Tuning a minibinder against a DUF4180 protein

The target is a DUF4180 domain-containing protein from a Spirochaetota bacterium, possibly a single domain of it. The binding site is largely helical, mixing hydrophobic side chains with charged and polar ones.

Target sequence: MQFEKRDSPVGTVAVVTMLTNRIEDTGDFLDVLASGASDALVLKVEHLNPAFFDLKTGIAGDMLQKVSTYGKRLLIVGDFDDVESEALRDFIRESNRTGRGVFSNSLETGIAALR

Starting binder, 88 residues: MSEEEELLEIAAMLMYKKAVAEGDIDPENDISEEEFVERFIKMAGAFFDPIDLLKTFSGADFKDIEEAKKFAKEKREELRKEREEEEQ

Computed backbone of the complex, before any changes:
Amino acid sequence: MQFEKRDSPVGTVAVVTMLTNRIEDTGDFLDVLASGASDALVLKVEHLNPAFFDLKTGIAGDMLQKVSTYGKRLLIVGDFDDVESEALRDFIRESNRTGRGVFSNSLETGIAALR
Amino acid sequence: MSEEEELLEIAAMLMYKKAVAEGDIDPENDISEEEFVERFIKMAGAFFDPIDLLKTFSGADFKDIEEAKKFAKEKREELRKEREEEEQ
């Protein structure tokens, strides 16, 4: 996997630019999270198995718990404006408010929102 | 269970209930409420303010932690009673 380093309000950011394999489960996510020597990780939504955004799987909670355990921040870049689930939209809004797990349609706006 | 964990638990139960009502979760075939809540609490204690999260998923407003605790106790009983009625 390949990273592009950026600066942010929280320190260095590792932007994933190339993955050999899509992140299929929490174990794969942890491997990517641990590989970056940075304060924050940036992924695109297409880097993740869509199941991560399916509340019925419980995977999103596992992912964010790992981010917290490693003392890092997470940004996921993608289109979240058309999310139909109110429960998921509410979760995303609260996560964005914290700045620790940010979901944004813009890399630059997302990086600036990290706290 | 700490006061903050109790608030997070109730918020998670409300989120689960909303997801079930919207058809995002089938409680008989998908993740159970117990598993959902357990995973949520593990994640949320580091990421979220418990009062803010409870406001979002309940739609209620609280001035301080004491109001939030009272709400959480009442909501817990409401949710428990609703669950028992649905099982009958």
């Amino acid at each position: 996997m390949q990273f592009e380093k950026r600066d942010s309000p929280v320190g260095t950011v590792a932007v994933v630019t190339m993955l050999t394999n899509r992140i299929e489960d929490t174990g794969d996510f942890l491997d990517v999270l641990a590989s970056g020597a940075s304060d924050a990780l940036v992924l695109k939504v297409e880097h993740l198995n869509p199941a991560f955004f399916d509340l019925k799987t419980g995977i999103a909670g596992d992912m964010l718990q790992k981010v917290s355990t490693y003392g890092k921040r997470l940004l996921i870049v993608g289109d979240f404006d058309d999310v139909e689930s109110e429960a998921l939209r509410d979760f995303i809004r609260e996560s964005n408010r914290t700045g620790r797990g940010v979901f944004s349609n813009s890399l630059e706006t997302g990086i600036a929102a990290l706290r | 269970m700490s006061e903050e964990e109790e608030l997070l638990e109730i918020a998670a139960m409300l989120m689960y209930k909303k997801a079930v009502a919207e058809g995002d979760i089938d409680p008989e075939n998908d993740i159970s409420e117990e598993e959902f809540v357990e995973r949520f609490i593990k994640m949320a204690g580091a990421f979220f303010d418990p009062i803010d999260l409870l406001k979002t998923f309940s739609g209620a407003d609280f001035k301080d932690i004491e109001e939030a605790k009272k709400f959480a106790k009442e909501k817990r009983e409401e949710l428990r009673k609703e669950r028992e009625e649905e099982e009958q």

The site spans two stretches of the target, roughly Asp54 to Ser68 and Ser85 to Arg100. Every structure and outcome here is computed, with each sequence change judged from a predicted complex and nothing measured. Each variant is built on the current lead, initially the starting binder, and replaces it only by ranking higher.

1. Q: Binder Glu22, in helix 1, hydrogen-bonds to the backbone of target Glu86 and Ala87, close to Glu86's like charge. For predicted binding, is E22D one to keep or toss?

A: Either; modelled binding is about the same, so the lead stays. Asp22 retains both the backbone bonds and the charge conflict, suggesting that a shorter acid does the same job.

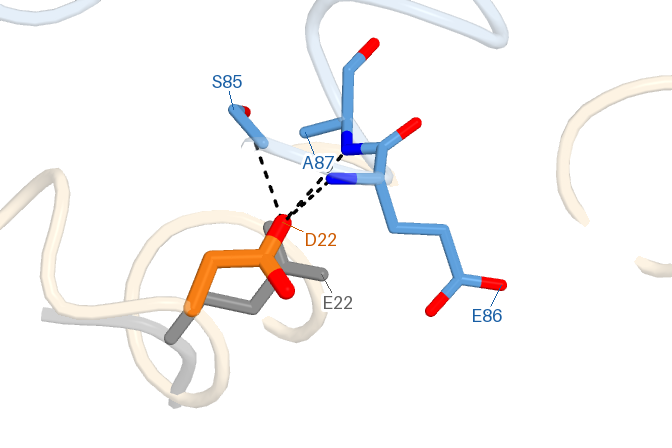
E22D beside target Ser85, Glu86 and Ala87, with the old side chain gray, the new one orange and target residues blue. The close-ups each come from a single predicted structure, whose polar contacts are dashed; the text goes by what most predictions agree on, which may be fewer bonds.

2. Q: Binder loop residue Asp24 hydrogen-bonds to target Ser85. Does D24Y strengthen the predicted hold?

A: No, it stays roughly where it was, and Asp24 remains. Tyr24 rests against Ser85 while binder Glu22 picks up a hydrogen bond to that serine, perhaps compensating for the one lost.

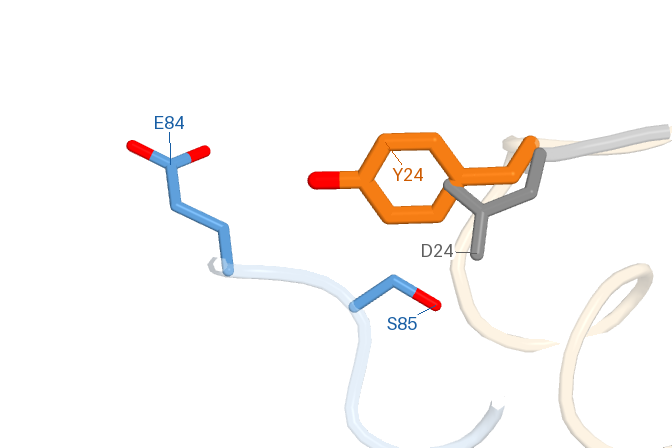
D24Y near target Glu84 and Ser85.

3. Q: Binder Ala46, in helix 2, grazes target Ser68 and Arg100, while Asp52, in helix 3, forms a salt bridge with target Arg97. Do A46L and D52N together compromise predicted recognition?

A: No, it is essentially unaffected, and the lead stands. Leu46 lies against target Gln65 and Ser68, while neutral Asn52 loses the bridge. Both changes may be minor, or they may cancel.

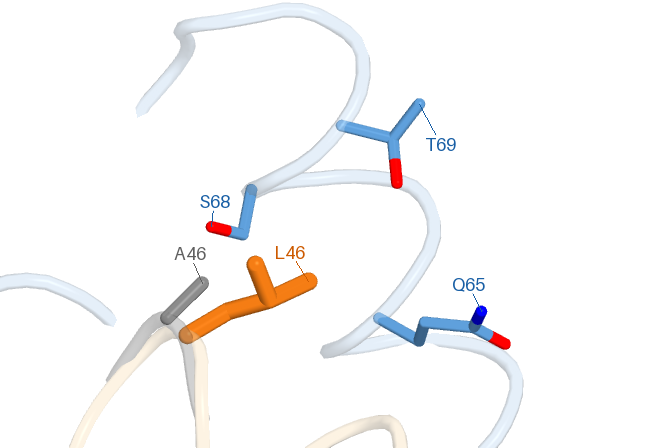
A46L with target Gln65, Ser68 and Thr69.

4. Q: Binder Phe57, in helix 3, leans on target Asp90 and Phe91. Going by the predictions, keep or toss F57S?

A: Toss; computed binding worsens, and the binder cannot be placed reliably. A small polar serine probably leaves bare the surface that the ring covered.

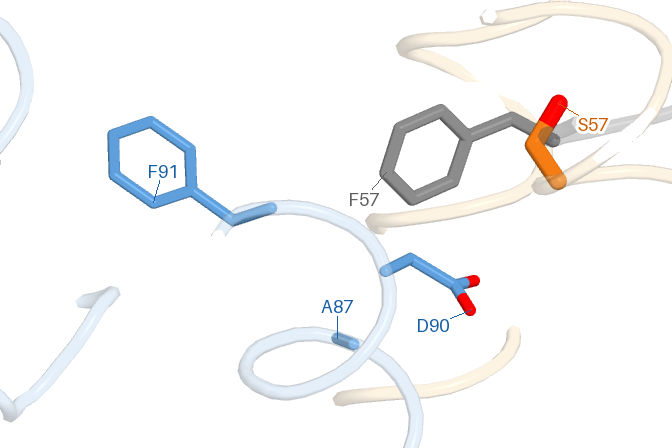
F57S facing target Ala87, Asp90 and Phe91.

5. Q: Binder Glu22 holds the target backbone at Glu86 and Ala87, and Phe40, in helix 2, contacts target Phe91. Does pairing E22L with F40M strengthen predicted binding?

A: No, it gets much weaker, with no trustworthy docked arrangement, and the pair is dropped. Leucine's side chain cannot hydrogen-bond and methionine lacks an aromatic face, so either loss could be responsible.

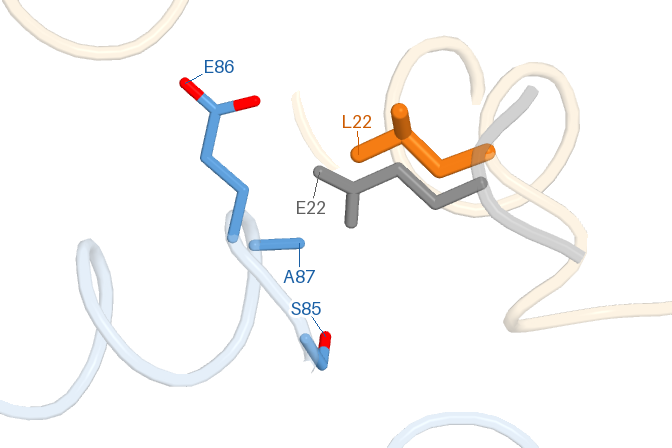
E22L next to target Ser85, Glu86 and Ala87.

6. Q: Binder Lys42, in helix 2, brushes target Gln65, and loop residue Phe48 nestles against target Phe91, Glu94, Ser95 and Thr98. Do K42Y and F48Y compromise predicted recognition?

A: Yes, it suffers, and neither is kept. The modelled placement is too uncertain to read. A hydroxyl might be awkward in the close surroundings of position 48, but Tyr42 could also be the cause.

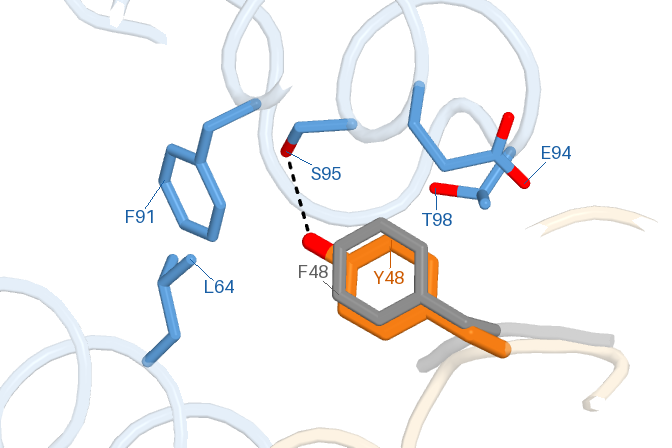
F48Y among target Leu64, Phe91, Glu94, Ser95 and Thr98.

7. Q: Binder loop residue Asp30 lies against target Lys56. On predicted binding, is D30Y a keep or a toss?

A: Toss; it worsens sharply, and no dependable complex emerges. Aspartate may offer a favorable charge near the lysine or help shape the loop, and a bulky neutral ring could undo either role.

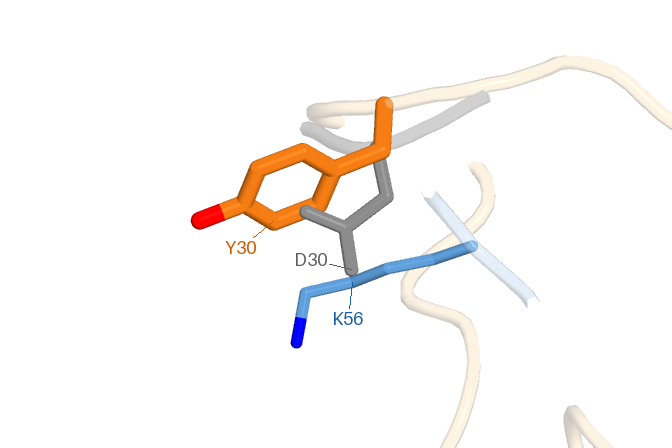
D30Y alongside target Lys56.

8. Q: Binder Ala46 only skims target Ser68 and Arg100. Does A46M tighten the predicted grip?

A: No, it hardly moves, so alanine stays. Met46 reaches target Gln65, as leucine did. This position seems to have room for a longer side chain, but a greasy contact with polar neighbors apparently earns little.

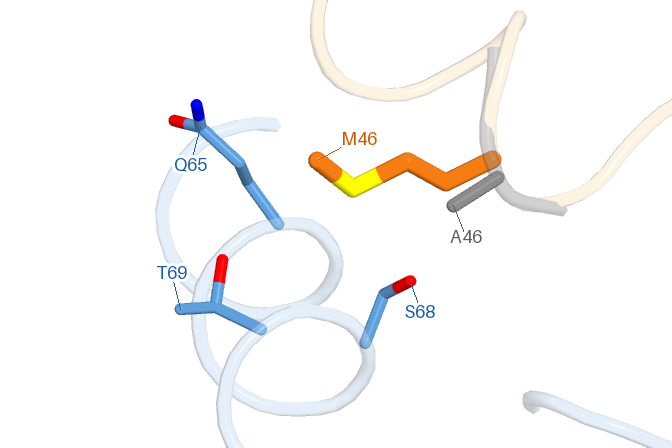
A46M near target Gln65, Ser68 and Thr69.

9. Q: Binder Phe48 meets target Phe91, Glu94, Ser95 and Thr98, and binder Asp52 pairs with target Arg97. Do F48L and D52K compromise modelled recognition?

A: Yes, it declines, and both are discarded. Leu48 no longer reaches Thr98, Lys52 puts a positive charge against Arg97, and binder Phe57 loses touch with Phe91. Reduced coverage and repulsion are both plausible causes.

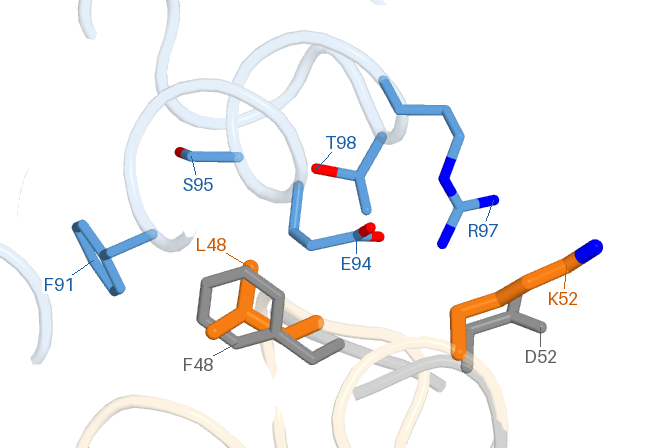
F48L and D52K with target Phe91, Glu94, Ser95, Arg97 and Thr98.

10. Q: In the binder's loop, Ile25 touches target Leu55 and Lys56, and Asp30 touches Lys56 too. Keep or toss I25M with D30A, judging by predicted binding?

A: Toss; it falls steeply, leaving the binder's position unresolved. Removing Asp30 again accompanies a large loss, which supports a role for that acid, though Met25 may contribute.

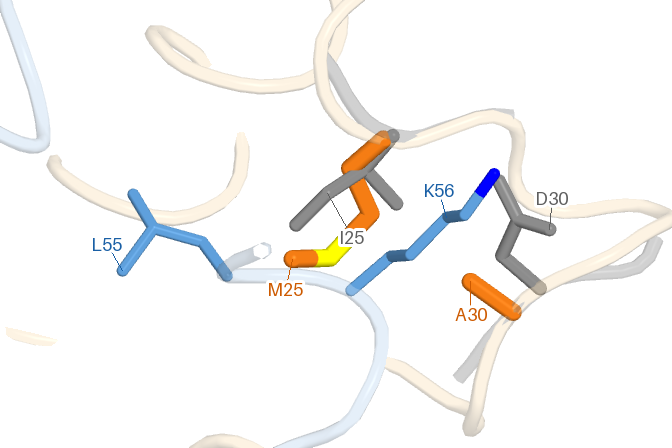
I25M and D30A beside target Leu55 and Lys56.

11. Q: Binder Met15, in helix 1, sits against target Leu55 and Phe91. Does M15I strengthen the computed hold?

A: No, it gets weaker, and Met15 stays. Ile15 loses both contacts and merely grazes target Ala87. Isoleucine is hydrophobic too, but it branches near the backbone and probably lacks the reach for this patch.

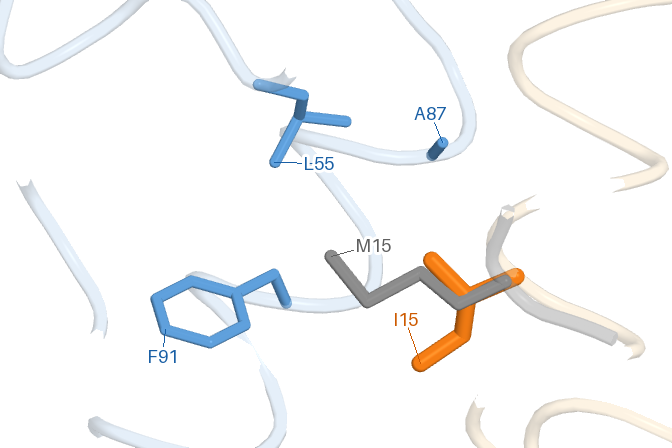
M15I facing target Leu55, Ala87 and Phe91.

12. Q: Binder Phe36, in helix 2, makes only glancing contact with target Leu55. Does F36Y compromise predicted recognition?

A: Yes, severely, so it is dropped. No convincing bound structure appears, and so faint a contact does not explain the loss. Perhaps the added hydroxyl disturbs the binder's own packing.

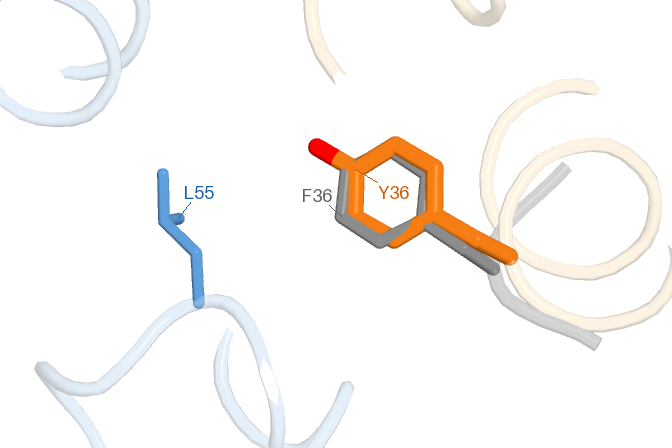
F36Y near target Leu55.

13. Q: Binder Ala19, in helix 1, lightly touches target Leu55 and Ala87, while Phe48 occupies its niche by target Phe91. For modelled binding, keep or toss A19S with F48Y?

A: Toss; it worsens. Ser19 keeps the light contacts, and Tyr48 keeps its neighbors while adding a hydrogen bond to target Ser95. The contacts do not explain the decline, though burying hydroxyls may cost more than that bond repays. Neither substitution is tested alone.

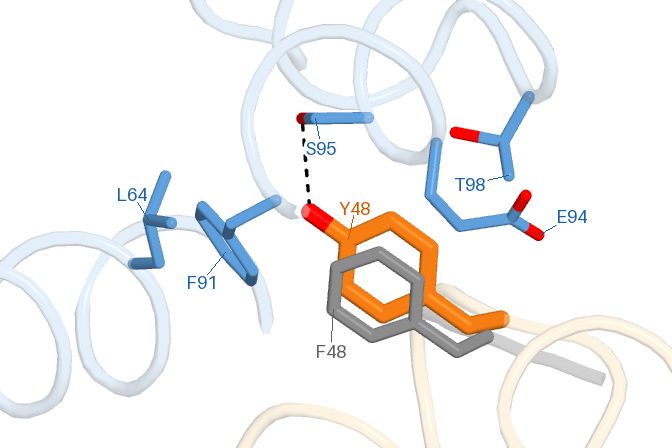
F48Y with target Leu64, Phe91, Glu94, Ser95 and Thr98.

14. Q: Binder Met15 spans target Leu55 and Phe91. Does M15F strengthen predicted binding?

A: Yes, it does, and this variant becomes the current lead. Phe15 keeps both contacts and adds target Ala87, so the broad ring probably fills this hydrophobic patch more fully. Elsewhere, binder Glu22 gains a hydrogen bond to target Ser85 and binder Asp24 meets Leu55, while binder Arg39 releases the backbone of target Thr57 and binder Phe57 loses Phe91.

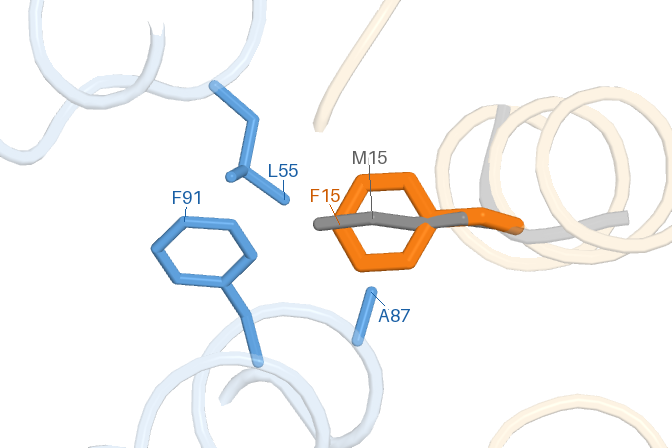
M15F facing target Leu55, Ala87 and Phe91.

15. Q: Binder Phe15 now covers target Leu55, Ala87 and Phe91, and binder Phe57 contacts target Asp90. Do F15M and F57M compromise predicted recognition?

A: No, it is about the same, and the lead keeps both rings. Met15 gives up Ala87, Met57 still meets Asp90, and binder Arg39 regains its bond to target Thr57. Since Phe15 helped on its own, Met57 may be offsetting its removal, though that is untested.

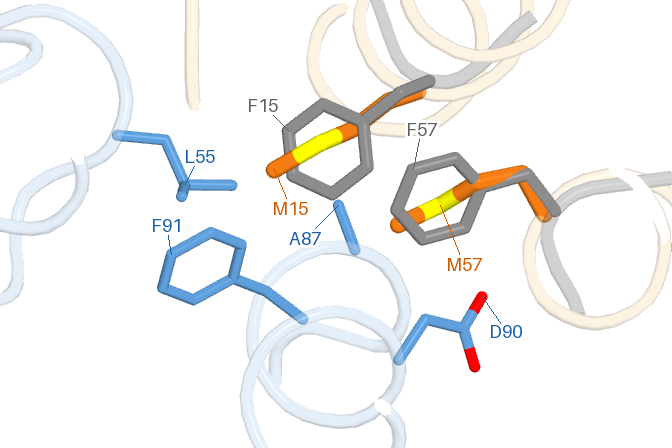
F15M and F57M with target Leu55, Ala87, Asp90 and Phe91.

16. Q: Binder loop residue Ile31 rests on target Lys56, whereas binder Ile65, in helix 4, has no lasting target contact. By predicted binding, keep or toss I31Q with I65M?

A: Keep; it improves, and both enter the current lead. Gln31 hydrogen-bonds to the backbone of Lys56, which isoleucine's side chain cannot do, and Met65 stays off the interface. The new bond is the likelier explanation, but an effect of Met65 on the fold cannot be excluded.

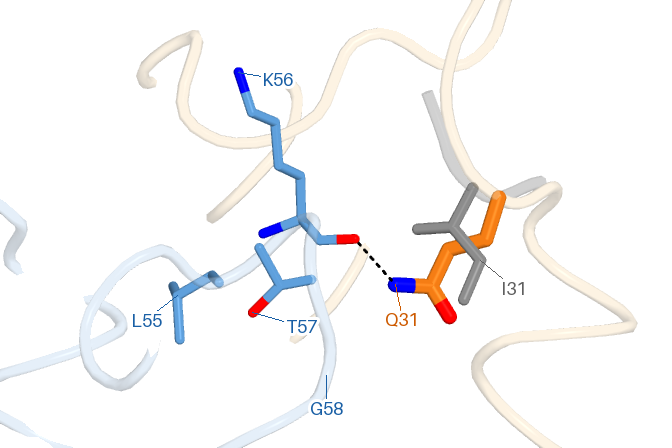
I31Q beside target Leu55, Lys56, Thr57 and Gly58.

17. Q: Binder Met43, in helix 2, lies across target Gly61, Gln65 and Phe91. Does M43I strengthen the modelled hold?

A: No, it is roughly level, so Met43 remains. Ile43 keeps Gly61 and Gln65 but loses Phe91, while binder Arg39 gains a hydrogen bond to the backbone of target Gly58. The changes may balance, or the lost contact may matter little.

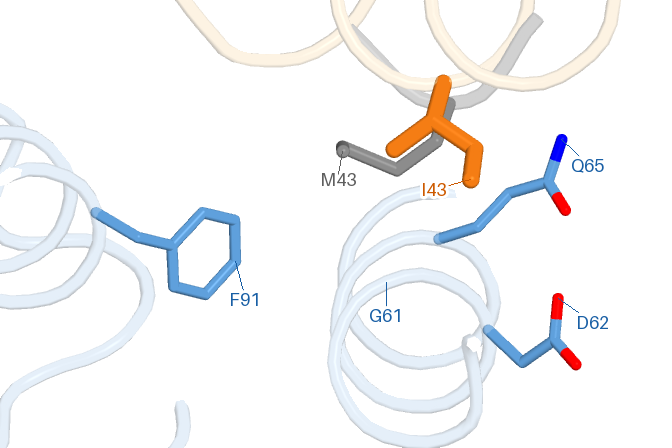
M43I with target Gly61, Asp62, Gln65 and Phe91.

18. Q: Binder Phe47, in helix 2, contacts target Leu64 and Arg100, with a backbone hydrogen bond to the latter. Does F47I compromise predicted recognition?

A: No, it improves greatly, and the variant becomes the current lead. Ile47 leaves Arg100 and settles against target Leu64 and Gln65. The smaller side chain may let helix 2 seat better. Consistent with that, the resulting model shows a backbone hydrogen bond between binder Ala46 and target Ser68, and a salt bridge between binder Arg39 and target Asp62.

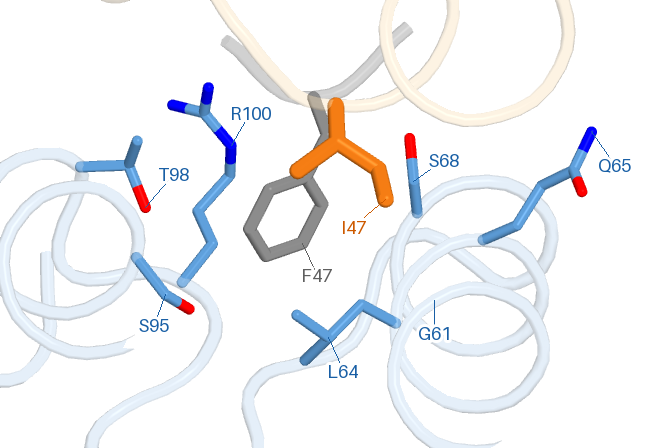
F47I among target Gly61, Leu64, Gln65, Ser68 and Arg100.

The best design overall carries M15F, I31Q, F47I and I65M. It ranks far above the start, and its interface is predicted with confidence.

Final sequence: MSEEEELLEIAAMLFYKKAVAEGDIDPENDQSEEEFVERFIKMAGAIFDPIDLLKTFSGADFKDMEEAKKFAKEKREELRKEREEEEQ

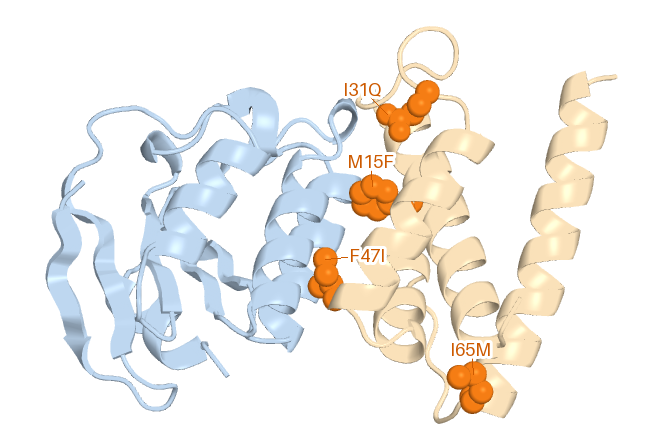
The whole final complex, with the target pale blue, the binder pale orange and side chains that differ from the start as orange spheres.

So what does this target want? The predictions favor hydrophobic side chains fitted to each spot around target Leu55, Leu64 and Phe91. Binder position 15 suits a far-reaching one, phenylalanine or methionine, while position 47 prefers compact isoleucine to a ring. Position 57 appears to need nonpolar bulk, and phenylalanine remains the safest choice at 36, 40 and 48, though 40 and 48 change only in pairs.

Around that core, the predictions favor polar partners: an acid at binder position 22 for the backbone of target Glu86 and Ala87, and binder Asp30 and probably Gln31 beside target Lys56. Binder Lys18 forms salt bridges with target Glu86 and Asp90, and binder Thr56 hydrogen-bonds to target Glu94, but neither is tested. Binder positions 24, 43 and 46 tolerate the substitutions tried.

The modelled results argue against isoleucine at binder position 15, serine at 57, tyrosine at 36 and replacing Asp30. With less certainty, they also discourage tyrosine or leucine at 48 and a positive charge facing target Arg97.